# Antibody substitutions against a tetratricopeptide repeat protein

The target is a tetratricopeptide repeat protein from sulfur-oxidizing symbionts.

Target sequence (residues unprefixed below): MLKKMTLDELKAELNAINSSDNHTRKIEICTQILELIPEEAKDDKFKAFNDRGSTYANLGEYQKAINDYYQSIQ

Starting Fv (heavy chain H:, light chain L:, each numbered sequentially): VH: EVQLVESGGVVVQPGGSLRLSCAASGFTIFRYETSWVRQAPGKGLEWVSLIRRYSSTTYYADSVKGRFTISRDNSKNSLYLQMSSLRAEDTALYYCASLYSVRTSDYSYRKDVWGKGTTVTVSS VL: DIQMTQSPSSLSASVGDRVTITCQASQVIDKWLNWYQQKPGKAPKLLIYDASNLYTGVPSRFSGSGSGTDFTFTISSLQPEDIATYYCQQDDYYPLTFGPGTKVDIK

Predicted complex (target, then binder):
Amino acid sequence: MLKKMTLDELKAELNAINSSDNHTRKIEICTQILELIPEEAKDDKFKAFNDRGSTYANLGEYQKAINDYYQSIQ
Amino acid sequence: EVQLVESGGVVVQPGGSLRLSCAASGFTIFRYETSWVRQAPGKGLEWVSLIRRYSSTTYYADSVKGRFTISRDNSKNSLYLQMSSLRAEDTALYYCASLYSVRTSDYSYRKDVWGKGTTVTVSS
Amino acid sequence: DIQMTQSPSSLSASVGDRVTITCQASQVIDKWLNWYQQKPGKAPKLLIYDASNLYTGVPSRFSGSGSGTDFTFTISSLQPEDIATYYCQQDDYYPLTFGPGTKVDIK
């Protein structure tokens, strides 16, 4: 059973681990952020998709990275 | 006009398999958390499964875990529920629903879209 | 999983009556509790989200309150079109869970 976090909590954790090698947690946090932001929050949407895409690229998950980069500019 | 339309419900034997489909129109299904919710005849609502927005992360009710698989095909703007090892207690009207939820102090709104449901009957 | 309970399981009231339904969660869910209305033969509709927020287009006679584990749903003046079953639903944990429902009828 997984408790839903608030957007503020997720953003704070992402900032705290952004430079770390914890790629699995970064992906999880960015994914949860995307769940919570409204579509009109373009800056938040861009950042979360871009961060997740970059993390997938670092893992060699290039198709997932490309898909996220595409979504970030939508 | 946002709409969700379920299909694929039929009569099936116990132990059988069935795939339900849910076609979205008027919105992009990838952008919304989408669920299957079922209701046995004369009973309450039971959440079955969901797939999160912008991800491939899925969750299941304990009653269906290991037997049902939710999936989404973005090119067809559709949600699916693959059911296997069906039991009599899976007999229900199955709804497809987008239960979009915003969890922040800065945003206080959501979207709620339900289909009309498709009936699955597990009977010998 | 979070177990949800509702009270009463059913009720009958007159047009114009104040109706109160309660919902309890098996553990703290903060304010992350929704209320749905399901009229006979129809899909459910969201009425109240996050304990107390009225969903778009929902009449103001519907309201909700509570936090933590104890929640209340109120119809200030029951109308004939409010004949339905009402479900609470917690939205704080995956998997999501519904209460068993409260059937509301008119005398």
């Amino acid at each position: 059973m997984l408790k839903k976090m608030t957007l503020d909590e997720l953003k704070a954790e992402l900032n705290a681990i952004n430079s770390s090698d914890n790629h699995t947690r970064k992906i999880e946090i960015c994914t949860q952020i995307l769940e919570l932001i409204p579509e009109e929050a373009k800056d938040d949407k861009f950042k979360a998709f871009n961060d997740r895409g970059s993390t997938y690229a670092n893992l060699g998950e290039y198709q997932k990275a490309i898909n996220d980069y595409y979504q970030s500019i939508q | 006009e946002v709409q969700l339309v379920e299909s694929g419900g039929v009569v099936v034997q116990p132990g059988g398999s069935l795939r339900l489909s849910c076609a979205a129109s008027g919105f992009t299904i990838f952008r919304y958390e989408t669920s299957w919710v079922r209701q046995a005849p004369g009973k309450g609502l039971e959440w079955v499964s969901l797939i999160r927005r912008y991800s491939s992360t899925t969750y299941y009710a304990d009653s269906v875990k290991g037997r049902f698989t939710i999936s989404r095909d973005n090119s067809k703007n559709s949600l699916y529920l693959q059911m296997s090892s069906l039991r009599a207690e899976d007999t229900a009207l199955y709804y497809c629903a987008s239960l979009y939820s915003v969890r922040t102090s800065d945003y206080s709104y959501r979207k709620d879209v339900w289909g009309k449901g498709t009936t699955v009957t597990v009977s010998s | 999983d979070i177990q949800m309970t509702q009270s009463p399981s059913s009720l009958s009231a007159s047009v114009g009556d104040r109706v109160t339904i309660t919902c309890q969660a098996s553990q703290v869910i903060d304010k992350w509790l929704n209320w749905y209305q399901q009229k006979p033969g129809k899909a459910p509709k969201l009425l109240i989200y996050d304990a107390s927020n009225l969903y778009t287009g929902v009449p103001s006679r519907f309201s909700g309150s509570g936090s933590g584990t104890d929640f209340t749903f109120t119809i200030s003046s029951l109308q004939p079109e409010d004949i339905a079953t009402y479900y609470c639903q917690q939205d704080d944990y995956y998997p999501l869970t519904f209460g068993p429902g409260t059937k509301v009828d008119i005398k």

Every structure and binding outcome here comes from computation, with nothing measured.

## 1. H:53 and H:59

The substitutions are R to K at position H:53 and Y to L at H:59. The arginine pairs with E39 and hydrogen-bonds to the E35 and I37 backbone, while the tyrosine rests on L2.

Predicted binding is essentially unchanged, so the start remains the incumbent. The lysine only grazes E35 and the leucine has no stable partner. New packing by L:D91 and L:Y94 may compensate.

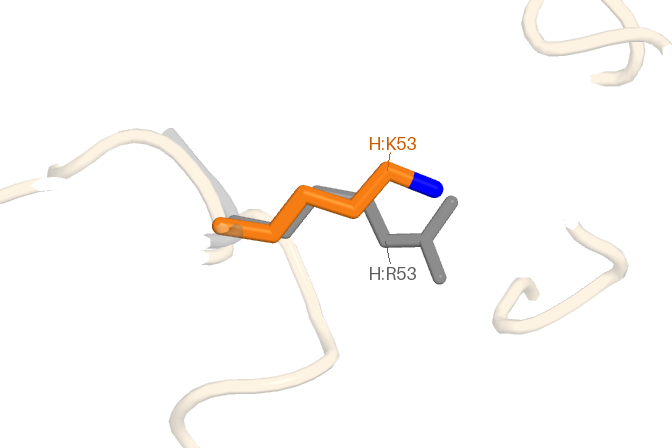
R to K at H:53, old binder overlaid on the new pose, with old side chains gray, new ones orange and target residues blue (none close enough here). Only one of the repeated predictions is pictured each time, with dashes for its possible hydrogen bonds; only those that persist from model to model count as bonds in the text.

## 2. H:31, L:92 and L:94

This design takes R to H at H:31, D to W at L:92 and Y to W at L:94. H:R31 touches E39, L:D92 pairs with K3, and L:Y94 lies against K4.

It is predicted to bind more weakly and has no reliable pose. Two tryptophans may crowd the target's N-terminus.

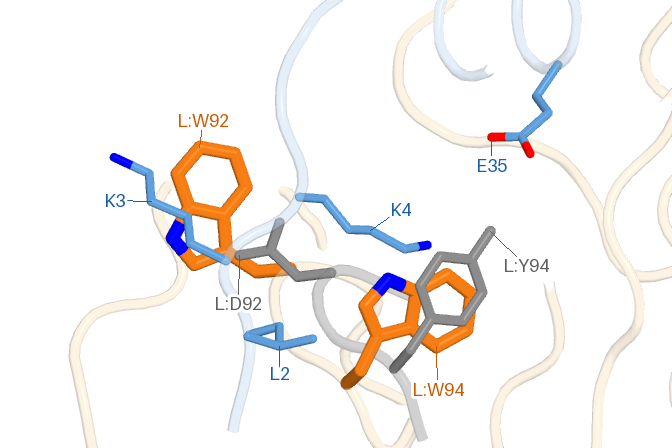
Tryptophans at L:92 and L:94 beside L2, K3, K4 and E35.

## 3. H:100, L:30 and L:94

Here we have Y to I at H:100, D to N at L:30 and Y to P at L:94. H:Y100 skims L36 through P38, L:D30 pairs with K3, and L:Y94 hydrogen-bonds to L2, backbone to backbone.

The result is a predicted loss, with placement uncertain. Proline lacks a backbone NH and asparagine cannot form a salt bridge, so either could contribute.

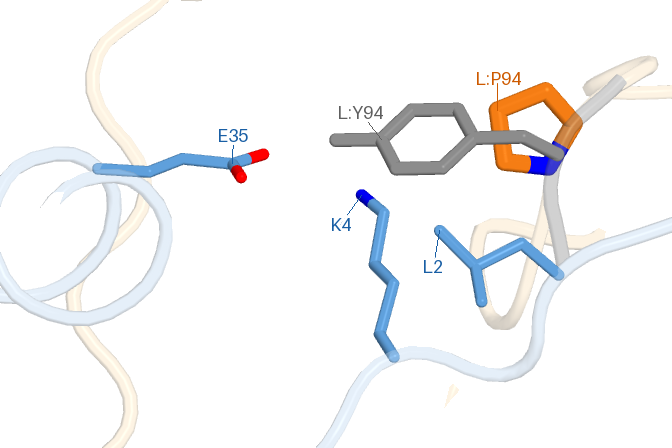
Y to P at L:94, overlaid on the earlier pose, near L2, K4 and E35.

## 4. H:30, H:33 and L:93

F to N at H:30 and E to A at H:33 accompany Y to G at L:93. The heavy-chain residues only brush Q71 and K4, respectively, whereas L:Y93 covers M1, L2 and K3.

This is expected to be a much weaker binder, and no dependable pose emerges. Removing the well-packed ring is my main suspect, though it is not isolated.

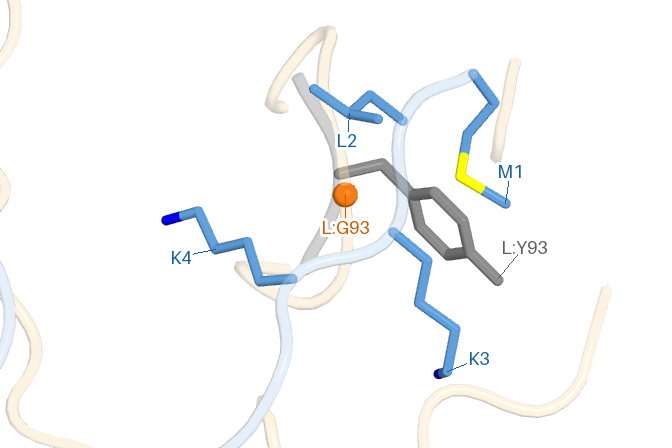
Y to G at L:93 beside M1 through K4.

## 5. H:31, H:109 and L:93

The substitutions are R to Q at H:31, Y to S at H:109 and Y to Q at L:93. H:R31 touches E39, H:Y109 grazes P38 and E40, and L:Y93 spans M1 through K3.

The design comes out behind in the prediction, its geometry unresolved. Glutamine may be a poor substitute for the ring's flat packing surface.

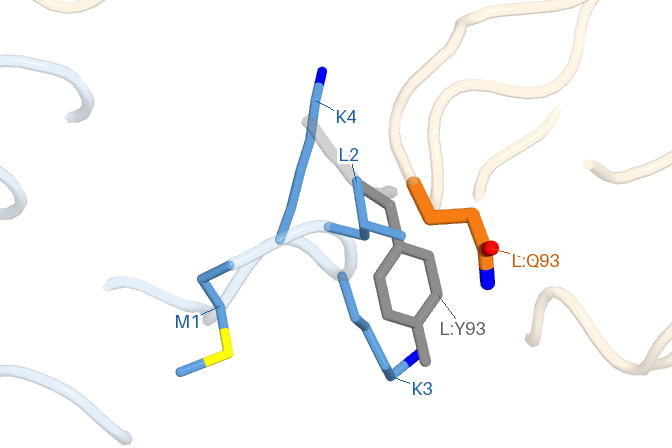
Y to Q at L:93 near M1 through K4.

## 6. H:107, L:92 and L:93

Y to Q at L:93 returns, with Y to Q at H:107 and D to N at L:92. H:Y107 sits on P38, while both light-chain residues contact K3.

The combination is predicted to weaken binding. The pose is too uncertain to interpret, but giving up two rings and a charge could plausibly explain it.

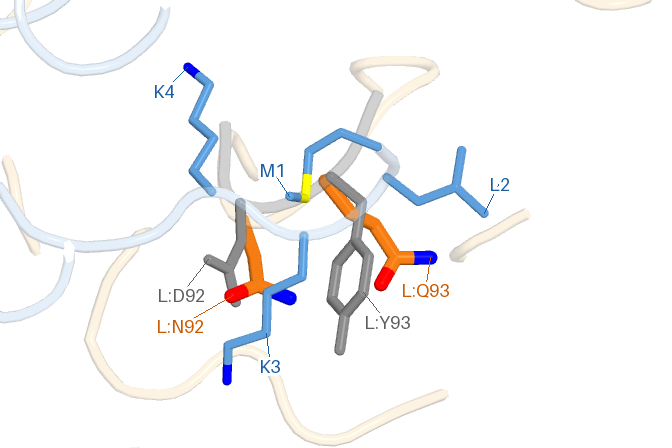
Y to Q at L:93 and D to N at L:92, with M1 through K4.

## 7. L:95

The only substitution is P to D at position L:95, where proline leans on M1.

It comes out level in the prediction and is not kept. The aspartate finds no lasting partner, but H:R52 reaches E28 and L:Y94 packs against L2 and E35, perhaps offsetting that.

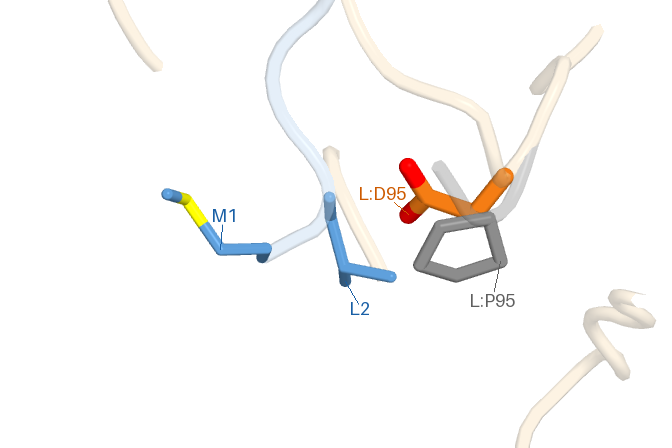
P to D at L:95 beside M1 and L2.

## 8. H:56, H:99 and L:95

P to D at L:95 now joins S to D at H:56 and L to T at H:99. Of the old residues, only the proline consistently touches the target, at M1.

The predicted gain is large, and all three carry forward. None of the new side chains holds a contact, yet H:Y100 now engages E39 and H:R52 pairs with E28. Since the L:95 substitution alone was neutral, the heavy-chain changes probably contribute, perhaps by reshaping loops.

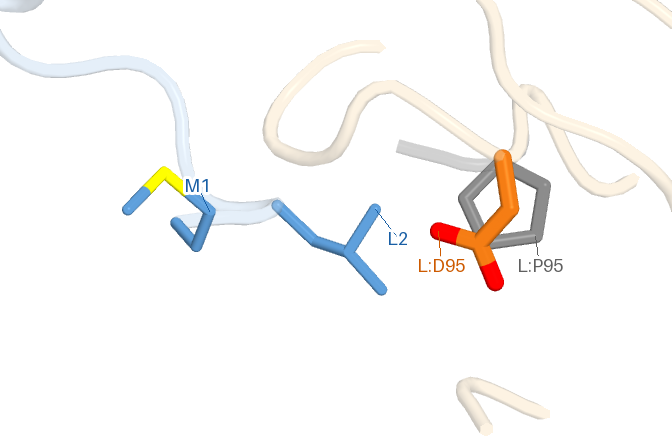
P to D at L:95 in this design, near M1 and L2.

## 9. H:30 and H:34

Next come F to Y at H:30 and T to S at H:34. The phenylalanine now rests on Q71, and the threonine has no regular partner.

This design is predicted to bind more tightly and becomes the incumbent. Tyrosine keeps the Q71 contact, serine adds none, and L:D91 gains a backbone hydrogen bond to K4. The local contacts offer no clear explanation.

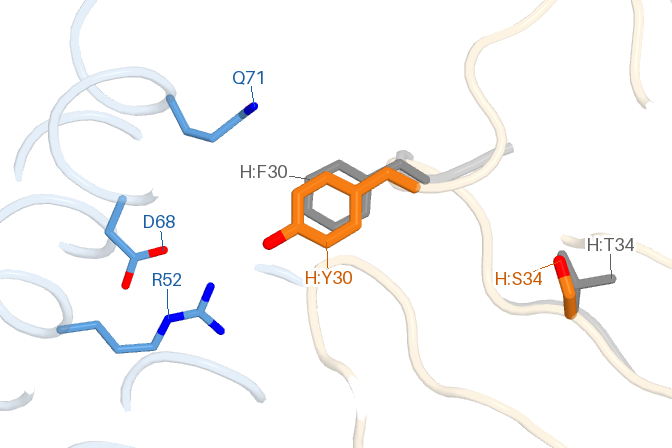
F to Y at H:30 and T to S at H:34, with target R52, D68 and Q71.

## 10. H:33

E to S at position H:33 replaces a glutamate that now pairs with K4 but also sits near the like-charged E35.

The substitution is predicted to strengthen binding and is kept. Serine makes no persistent contact, so relieving repulsion from E35 probably outweighs the lost salt bridge. Alanine also removed this charge in design 4, but its companions may have masked any benefit.

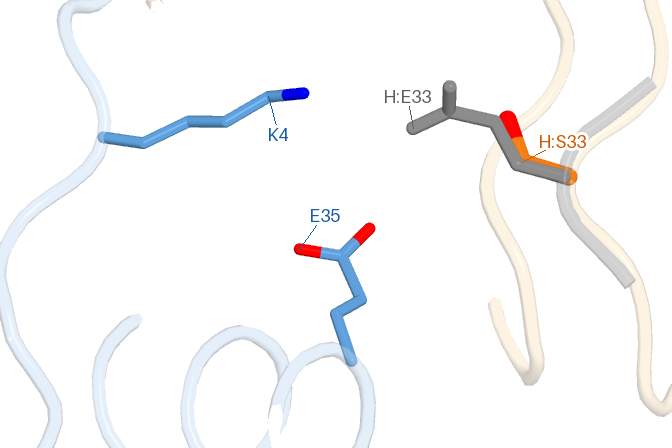
E to S at H:33 with K4 and E35.

## 11. H:52, H:100 and L:94

This design combines R to S at H:52, Y to T at H:100 and Y to V at L:94. H:R52 bridges E28 and E35, H:Y100 holds E39, and L:Y94 packs against L2 and K4 while hydrogen-bonding to E35.

A large predicted loss follows, with no trustworthy pose. The shorter side chains probably cannot reach those glutamates.

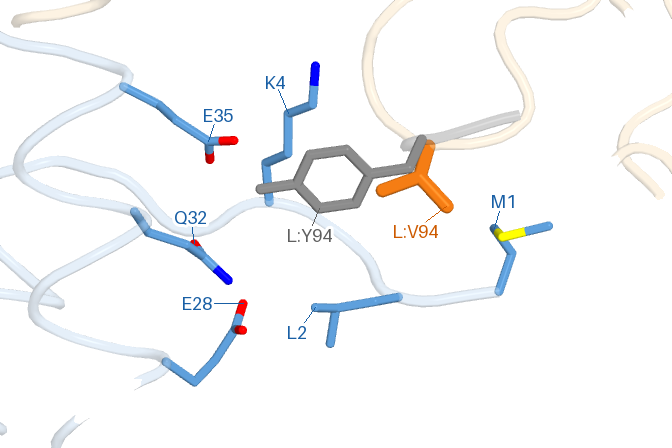
Y to V at L:94, overlaid on the earlier pose, near L2, K4 and E35.

## 12. H:30, H:54 and H:104

The substitutions are Y to Q at H:30, Y to W at H:54 and T to P at H:104. H:Y30 touches Q71, H:Y54 packs on F49 and hydrogen-bonds to E39, and H:T104 meets L7.

The design is expected to be a weaker binder. Glutamine lets go of Q71, proline shifts to P38, and tryptophan contacts L34, F49 and Q71 but loses E39. The extra bulk may not repay the missing hydroxyl.

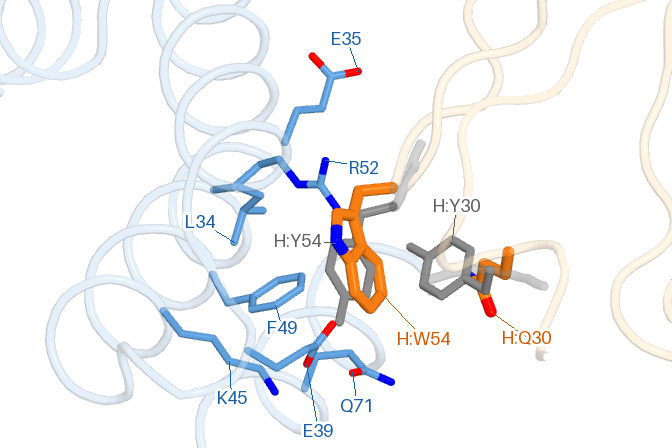
Y to W at H:54 and Y to Q at H:30, near L34, E39, F49 and Q71.

## 13. H:30, H:53 and L:96

Y to N at H:30 comes with R to P at H:53 and L to Q at L:96. H:Y30 lies on Q71, H:R53 hydrogen-bonds to the L34 and E35 backbone, and L:L96 grazes K4.

It comes out far behind in the prediction. Asparagine loses Q71, and proline touches E35 without hydrogen bonding, although H:R31 picks up nearby backbone. Lysine at H:53 was tolerated in design 1, so proline's rigidity or the lost H:30 ring may be responsible.

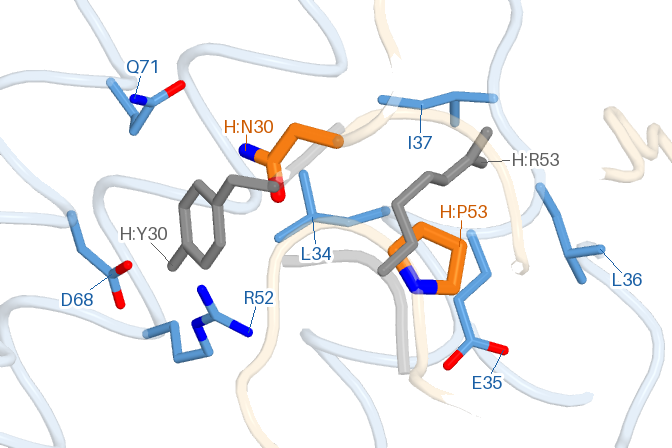
R to P at H:53 and Y to N at H:30, near L34, E35 and Q71.

## 14. H:52, H:101 and L:95

Here the substitutions are R to K at H:52, S to G at H:101 and D to N at L:95. H:R52 pairs with E28 and E35, H:S101 skims E35 through I37, and L:D95 now touches M1.

Binding is predicted to be much weaker. Lysine retains only E35, asparagine leaves M1, and CDR-H3 loses contacts with L36 and I37. Arginine's broad charged group may span the glutamates better, and glycine may loosen the loop.

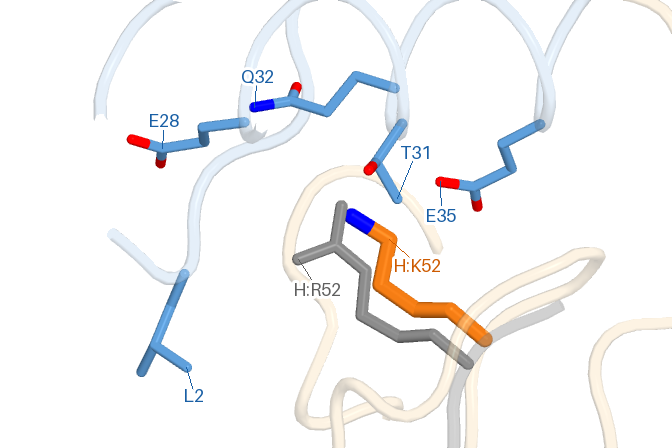
R to K at H:52 near E28 and E35.

## 15. H:105, L:29 and L:92

This design makes S to T at H:105, I to V at L:29 and D to T at L:92. H:S105 and L:I29 lightly touch D8 and K3, respectively. L:D92 pairs with K3 and hydrogen-bonds to K4's backbone.

It is expected to be a stronger binder, and all three are kept. H:T105 hydrogen-bonds to D8, L:V29 has no stable contact, and L:T92 preserves K3 packing and the backbone bond. L:W32 also settles onto K4 through T6. Together these gains may outweigh the lost salt bridge.

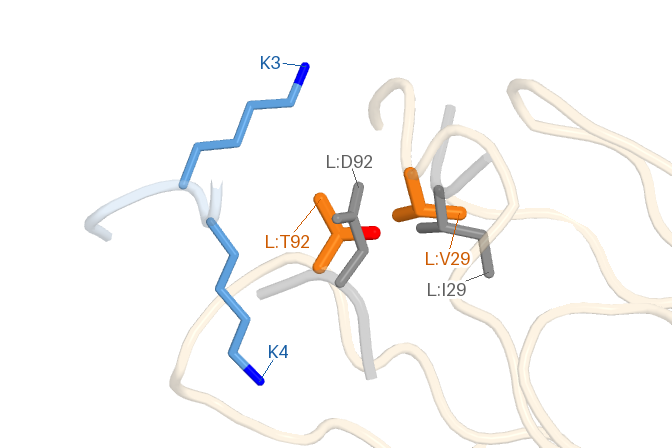
D to T at L:92 and I to V at L:29, with K3 and K4.

## 16. H:102, H:103 and L:94

V to L at H:102 and R to K at H:103 accompany Y to I at L:94. H:V102 covers I37 and P38, H:R103 bonds to L36's backbone, and L:Y94 contacts L2, K4 and E35.

The prediction puts this far behind. Leucine adds L36 packing, but lysine loses the backbone bond, and isoleucine contacts only M1 and L2. Tyrosine's reach and hydroxyl probably matter at L:94.

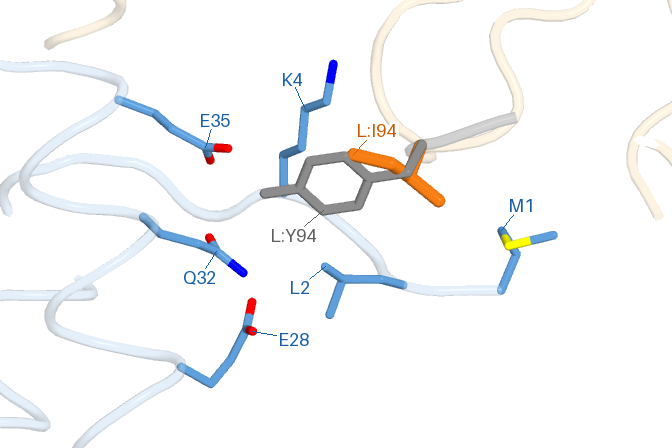
Y to I at L:94 near M1, L2, K4 and E35.

## 17. H:31, H:100 and L:93

The substitutions are R to M at H:31, Y to N at H:100 and Y to S at L:93. Both heavy-chain residues engage E39, and L:Y93 covers M1 through K3.

The design is predicted to bind far more weakly. All three replacements make only glancing contacts, and H:R53 also loses its E39 salt bridge. Weakening both ends of the interface likely explains the drop.

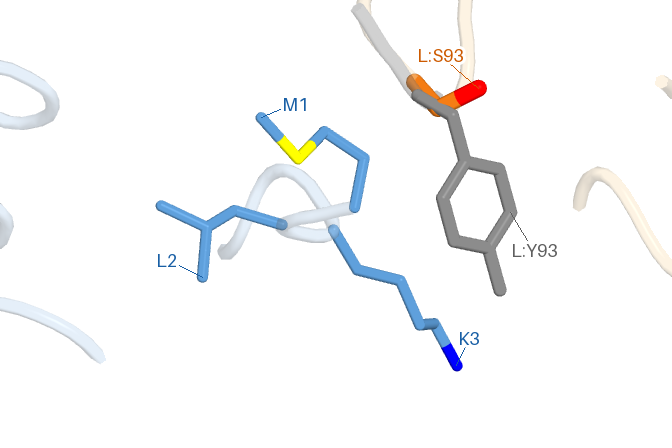
Y to S at L:93 beside M1, L2 and K3.

## What this target wants

Design 15 is the overall best. It accumulates the substitutions from designs 8, 9, 10 and 15, has a confidently modelled interface, and is predicted to bind far more tightly than the start.

Final sequence: VH: EVQLVESGGVVVQPGGSLRLSCAASGFTIYRYSSSWVRQAPGKGLEWVSLIRRYSDTTYYADSVKGRFTISRDNSKNSLYLQMSSLRAEDTALYYCASTYSVRTTDYSYRKDVWGKGTTVTVSS VL: DIQMTQSPSSLSASVGDRVTITCQASQVVDKWLNWYQQKPGKAPKLLIYDASNLYTGVPSRFSGSGSGTDFTFTISSLQPEDIATYYCQQDTYYDLTFGPGTKVDIK

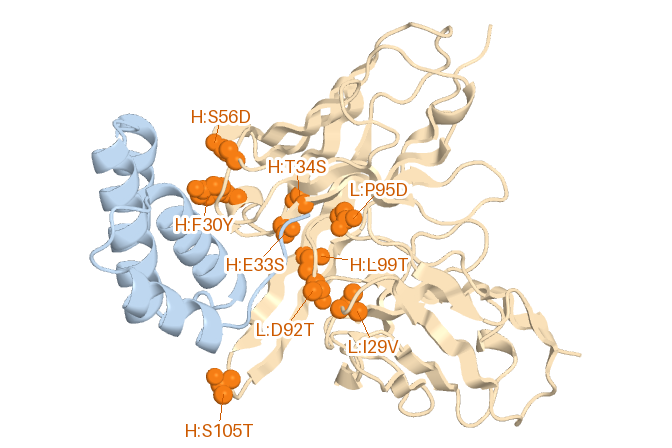
The final complex, target pale blue and binder pale orange, with side chains differing from the start as orange spheres.

The predictions favor arginines and tyrosines facing the target's glutamates: H:R52 at E28 and E35, and H:R31, H:R53, H:Y54 and H:Y100 around E39. Position H:33, near E35, does better with small, neutral serine than with an acid.

At the N-terminus, they favor aromatic packing from L:Y93, L:Y94 and L:W32, with L:D30 and L:D91 pairing with K3 and K4. The best design also has threonines at L:92 and H:105, a ring at H:30 against Q71, and H:V102 on I37 and P38.

They argue against replacing the tyrosines at L:93, L:94 and H:100, or the arginine at H:52. Those substitutions always came with others, so the individual assignments remain inferences.